# A nanobody against an HTH OST-type domain

The target was an HTH OST-type domain-containing protein from Gammaproteobacteria.

Target sequence: MQKNKIALLIDAENANSSAIEQILAEVGKSGTITVKRIYADWTEERNKRWKEQLNIYAISPIQKFAYTKGKSSSDTALIIDAMDLLHFKTVDAFCIVSSDSDYTRLAHRIREEGLDIIGVGKSHTPEAFKKACTQFIREENLIKTAKSLDDQKNTKFIDYSLIKSAFEMVEDTDNGMALLSKFSEALRKIDSEFDHRSYGYTTFRTFCKNLDGYELYLHPDKTTISLKQQDSEKK

Starting nanobody, numbered sequentially along the chain: EVQLVESGGGLVQAGGSLRLSCVASGITVGEVQLAWYRQPPGNERDWVATIFIDLTGYADSVKGRFTVSRDNAKNTLYLQMNSLEPEDTATYYCWDQQSRIWGQGTLVTVSS

Computed backbone of the complex, before any changes:
Amino acid sequence: MQKNKIALLIDAENANSSAIEQILAEVGKSGTITVKRIYADWTEERNKRWKEQLNIYAISPIQKFAYTKGKSSSDTALIIDAMDLLHFKTVDAFCIVSSDSDYTRLAHRIREEGLDIIGVGKSHTPEAFKKACTQFIREENLIKTAKSLDDQKNTKFIDYSLIKSAFEMVEDTDNGMALLSKFSEALRKIDSEFDHRSYGYTTFRTFCKNLDGYELYLHPDKTTISLKQQDSEKK
Amino acid sequence: EVQLVESGGGLVQAGGSLRLSCVASGITVGEVQLAWYRQPPGNERDWVATIFIDLTGYADSVKGRFTVSRDNAKNTLYLQMNSLEPEDTATYYCWDQQSRIWGQGTLVTVSS
């Protein structure tokens, strides 16, 4: 049983209702989701689409204060709930589902208290929010399905400066290798949006196997895998 | 200003039913979002059900067994609890989302 309690807070207008199952599954990898809330103006017809999903997944609907609406404004009810949860220390981490940059300050505030914050949103989410998160997960990577050809057309090119920086962070200078698990963590510390699925790979191991200038090394125990930099001069 | 008073709790055998009431003042039940939470002995409060206008929502543990409703004329929120199980033993609270006010709670004990 995981010890990490997570509050999942969904801004309905900036979230895809057909992706909710995938979002729940992805966030659940990081801990136990003990709070599931979705914020919308439930008097609006377009938000009634969520009604079936709320019932299926037992998500608590919360009414937004929709009568005073400014452009790019954060949902006040979401922010107040997040601050209450933060102050009462009832959860260990937060996940905010939104492509709205107005949650950037909330994300910073959560991190100031030493808690993790996972952002989930579309790839065009403003960089400020993505960088404020401990991890940012692209919604597109969660709903990839049988359109593999289209997915390949949208695959990111590998930034080898990122690869080199992450490798150097965790390389064991005694053997010149980096444990794959540590390399994964280092990548996310440098780029909170890093996700091997953005590069068209279903597993991190396969992503690493295809890195130019690097190779996988299987340790003698037959279970531990490291990344090793190829060196034409030496080993 | 906002007050919520729960009632209807008690001791019931497994498989039984209870109906909880929450009488509200300082708000109009039909115009606000209200919820039921419960706090099992020695645990934190858990969401049970929510009602707002015609929107209702339920936690997985109570779906199909519990029904939230309201009577606008009596300004009262209800929770109909059927097929009760010992795990439903808790203090039940009503909650007003806008004011963030809780009631004092009503204890439900389900014996096996």

Nothing was measured in a laboratory: every structure and outcome below is a computed prediction.

1. Introducing Q33S/Y58D into the binder improved predicted binding. In CDR1, Q33 had hydrogen-bonded to the backbone of target P61 and Q63 and rested against I62, all on one strand; the shorter serine only grazed Q63. Position 58 in CDR2 just brushed target A58, whether as tyrosine or aspartate. These contacts did not explain the gain. The mutant became the parent, the design on which further changes were made.

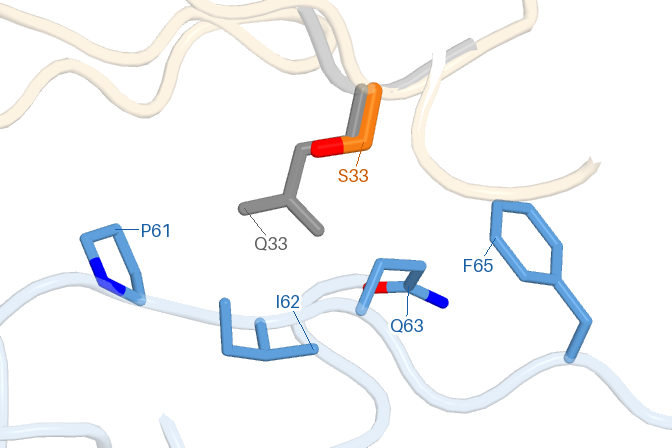
Q33S beside target P61, I62, Q63 and F65, with the old side chain gray, the new one orange and target residues blue. Only one of the repeated predictions is pictured each time, with dashes for its possible hydrogen bonds; only those that persist from model to model count as bonds in the text.

2. With S33N/F52D/L55F, predicted binding fell sharply. In the parent's CDR2, F52 lay against target W42, T43 and Q63, and L55 against W42 and P61, while S33 contributed little. The mutant could not be placed reliably on the target, so its contacts were unknown. Putting a charge in place of a ring beside the target's tryptophan may have been costly, but the three changes could not be separated.

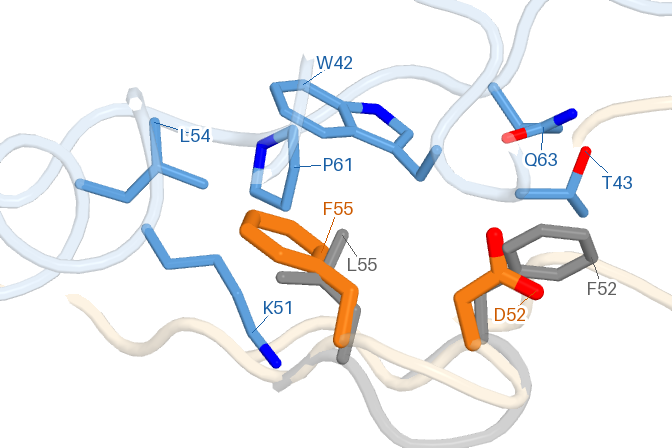
L55F and F52D overlaid on the parent's pose, near target W42, T43, L54, P61 and Q63.

3. The L55K/D58R mutant performed far worse than the parent in the prediction. No dependable binding mode emerged. Binder D58 had hardly met the target, whereas L55 had covered the nonpolar target residues W42 and P61. A lysine there would also lie near target K48 and K51, so lost hydrophobic contact and charge repulsion were both plausible causes.

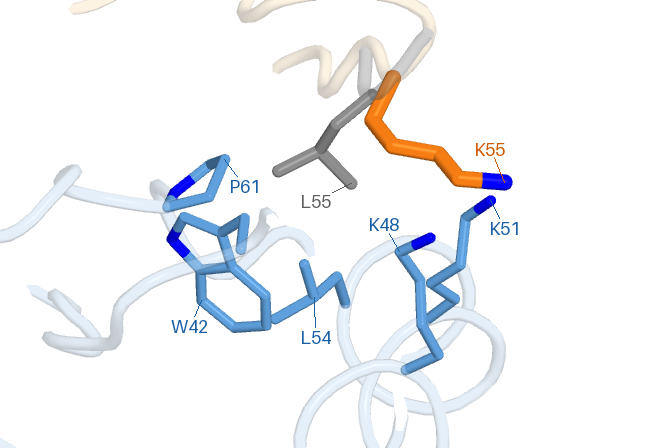
L55K superimposed on the parent's pose, with target W42, K48, K51, L54 and P61.

4. The modelled grip of the I53S/L55I/Q97R mutant loosened greatly. Its position on the target was uncertain. Binder I53 had only skimmed target T43, and isoleucine kept position 55 hydrophobic. In CDR3, however, Q97 had fitted against target I62 and Q63 and hydrogen-bonded to the Q63 backbone, an arrangement that a longer, charged arginine might not reproduce.

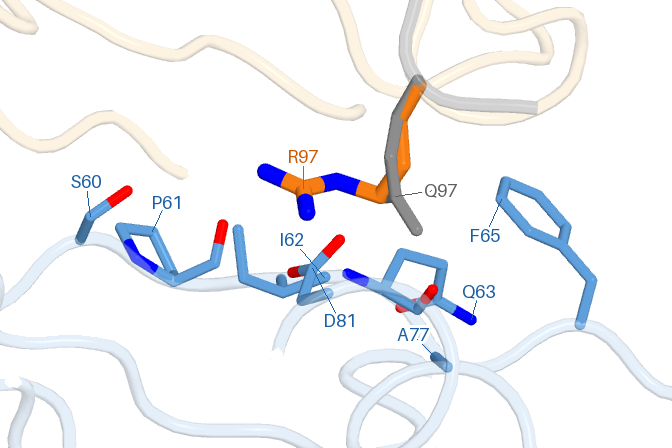
Q97R laid onto the parent's pose, near target I62, Q63, F65 and D81.

5. For F52I/Q98D/R100L, predicted binding deteriorated. Binder I52 kept target W42 and Q63 and exchanged T43 for P61 and I62, while binder L55 gained target L54. The clearer losses were in CDR3. Q98 had leaned on target F65, and R100 had touched I80 and formed salt bridges with D81 and D84 on a target helix. Neither replacement held a lasting contact. Leucine cannot pair with carboxylates, so the missing salt bridges probably contributed.

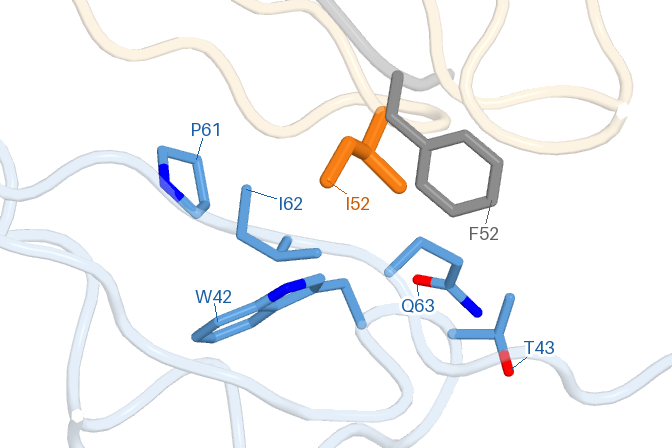
F52I among target W42, T43, P61, I62 and Q63.

6. For the binder carrying F52I/L55D, predicted association was strongly disfavored relative to the parent. No credible pose was found. Both original CDR2 residues had pressed on target W42. Since F52I had been compatible with a defined complex in mutant 5, suspicion fell on L55D, whose carboxylate would be costly to bury against target W42 and P61.

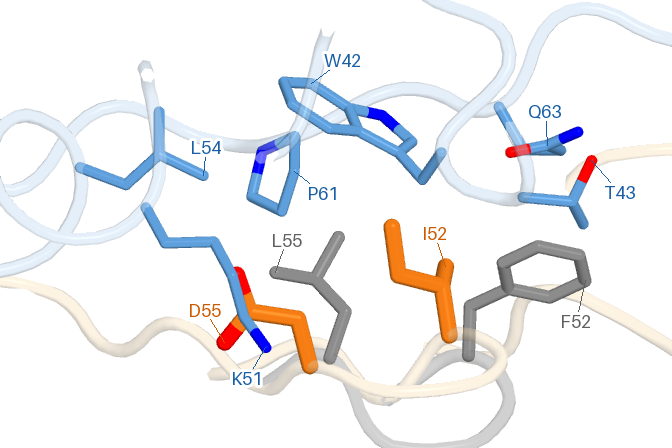
F52I and L55D placed on the parent's pose, with target W42, T43, L54, P61 and Q63.

7. Introducing S33E/F52P/Q97E brought a steep decline in predicted binding. The mutant had no trustworthy placement. Proline removed the ring that had covered target W42, T43 and Q63, and could have distorted CDR2. Glutamate at binder position 97 lacked glutamine's hydrogen-bond-donating amide, and together with E33 put two negative charges by the target strand. Any of these might have mattered.

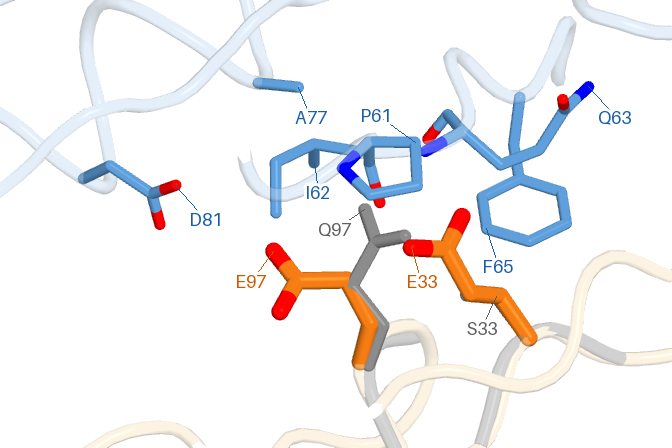
Q97E and S33E overlaid on the parent's pose, near target P61, I62, Q63 and F65.

8. With S33L/I53K/D58Y, predicted binding rose markedly. Where binder S33 had only grazed target Q63, leucine packed against both I62 and Q63. Binder K53 settled against target T43, which isoleucine had scarcely reached. The restored Y58 remained marginal, and framework W47 lost its contact with target P61. Fuller packing at 33 and 53 was a reasonable explanation, though neither change was tested alone. This mutant became the parent.

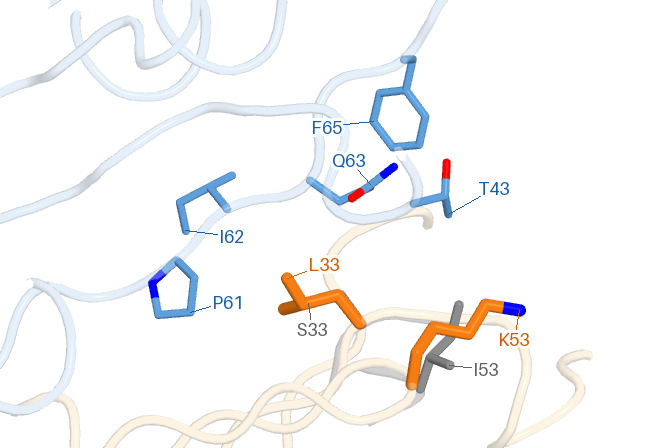
S33L and I53K with target T43, P61, I62, Q63 and F65.

9. The L33K/Y58N/A59V mutant was predicted to perform much worse than the new parent. Its binding mode was unresolved. Binder Y58 and A59 had made only glancing contact with target A58, while L33 had lain against I62 and Q63. A charge beside the hydrophobic I62 was a likely liability, although the CDR2 changes might also have altered that loop's shape.

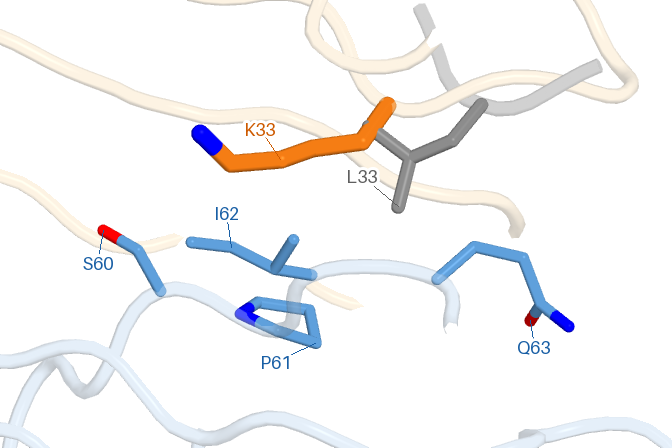
L33K beside target S60, P61, I62 and Q63.

10. The modelled grip of L55I/Y58H/Q98H was about the same as the parent's. Binder I55 kept target W42 and P61, trading L54 for K48 and K51 in the same helix. H58 stayed peripheral, H98 still met target F65, and binder Q97 lost its contact with target I62. Retaining a similar hydrophobic side chain at 55 apparently preserved what mattered there. The parent was kept.

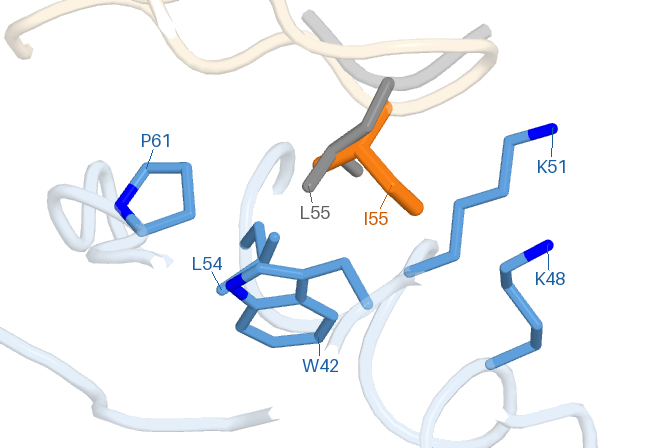
L55I with target W42, K48, K51, L54 and P61.

11. For L33F/K53S/Q97S, predicted binding deteriorated severely. The complex could not be modelled with confidence. Serines were probably too short to replace binder K53 against target T43 or binder Q97 along target I62 and Q63. Phenylalanine kept position 33 nonpolar, but its rigid ring may have fitted the strand less well than leucine.

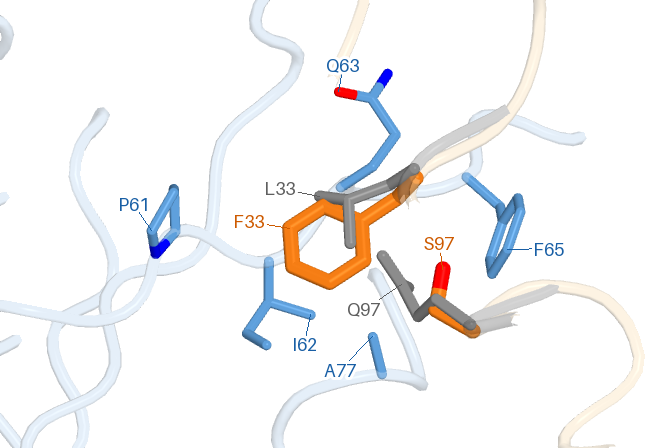
Q97S and L33F superimposed on the parent's pose, near target P61, I62, Q63 and F65.

12. For the binder carrying L33N/L55I, predicted association was less favorable than for the parent. N33 gained a hydrogen bond to the target P61 backbone and kept Q63, but lost I62. Binder I55 again held target W42 and P61, with K51 replacing L54. Because L55I had been tolerated in mutant 10, L33N was the likelier cause: the hydrogen bond apparently did not repay the lost packing.

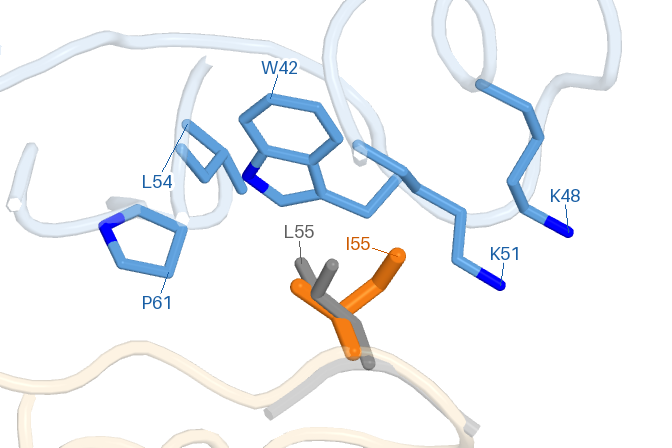
L55I near target W42, K48, K51, L54 and P61.

13. Introducing L33V/D54E produced a large drop in predicted binding. Valine, one carbon shorter than leucine, still touched target Q63 but no longer reached I62. In CDR2, D54 had lightly met target K48 and K51, whereas E54 made no stable contact. The loss of I62 echoed mutant 12, although these modest contact differences did not fully account for so large a fall.

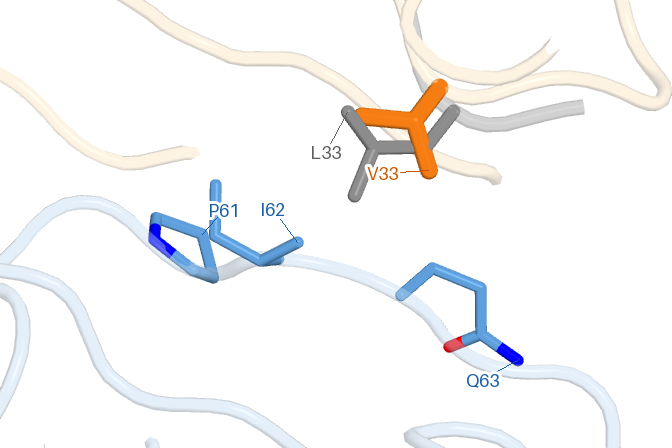
L33V beside target P61, I62 and Q63.

14. The F52L/Q98M mutant performed worse than the parent in the prediction. Binder L52 retained target W42 and Q63 but lost T43, as I52 had. M98 kept target F65 and added Y67, yet that extra contact brought no net benefit. The broad phenylalanine ring probably covered its patch better than a smaller aliphatic side chain.

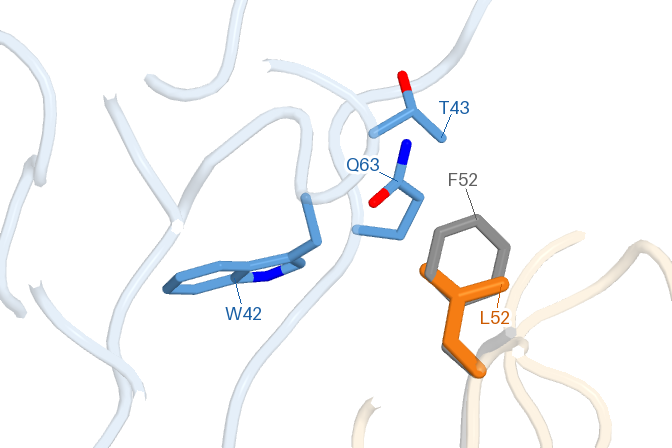
F52L with target W42, T43 and Q63.

15. The modelled grip of T50M/Q97Y/R100E weakened drastically. No reliable pose remained. In the parent, T50 of CDR2 sat against target P61 and Q97 lay along I62 and Q63, so bulkier replacements could have crowded the strand. E100 reversed the charge that had paired with target D81 and D84, plausibly turning attraction into repulsion.

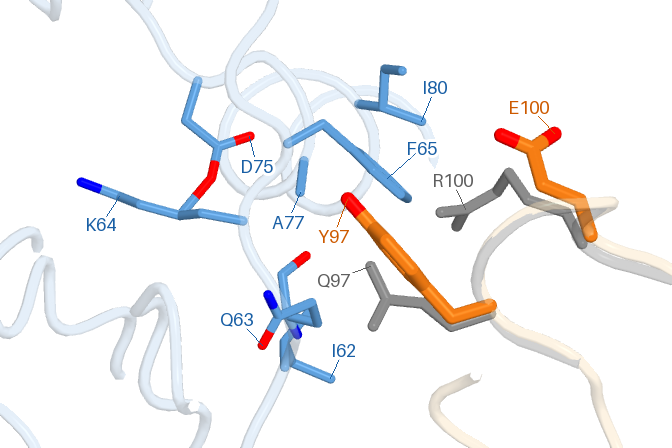
Q97Y and R100E laid onto the parent's pose, near target I62, Q63, F65 and I80.

The best design overall was mutant 8, which differed from the start by Q33L/I53K, position 58 having returned to tyrosine. It was predicted to bind far better than the starting nanobody, with moderate confidence in the modelled interface.

Final sequence: EVQLVESGGGLVQAGGSLRLSCVASGITVGEVLLAWYRQPPGNERDWVATIFKDLTGYADSVKGRFTVSRDNAKNTLYLQMNSLEPEDTATYYCWDQQSRIWGQGTLVTVSS

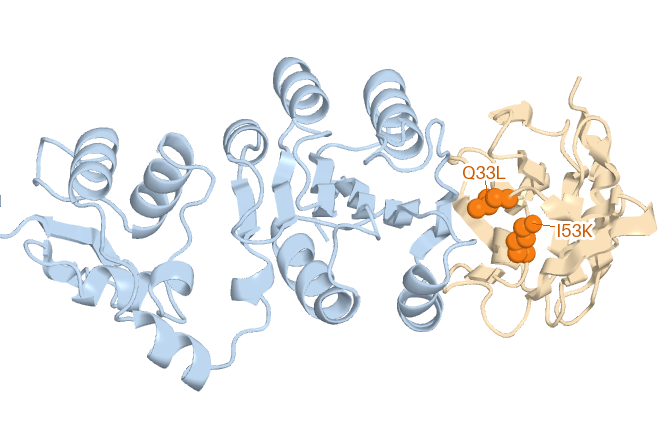
The final complex, with the target pale blue, the binder pale orange and the side chains that differ from the start as orange spheres.

The predictions favored a binder that covered the target strand from I59 to Q63 and the adjoining W42/T43 patch. Along the strand, they favored leucine at binder position 33, reaching I62, and glutamine at 97, bonding to the Q63 backbone. Binder W47 and T50 supplied further packing, and binder K63 bonded to the target N55 backbone. At the patch, the preferred residues were phenylalanine at 52, lysine at 53 and an aliphatic side chain such as leucine at 55. Arginine at 100 complemented target D81 and D84, while binder position 58 made little contact.

Since every mutant combined changes, the cautions are inferences too: avoid charges at binder positions 33, 52 and 55, shortening L33 or F52, replacing Q97, and removing or reversing the charge of R100.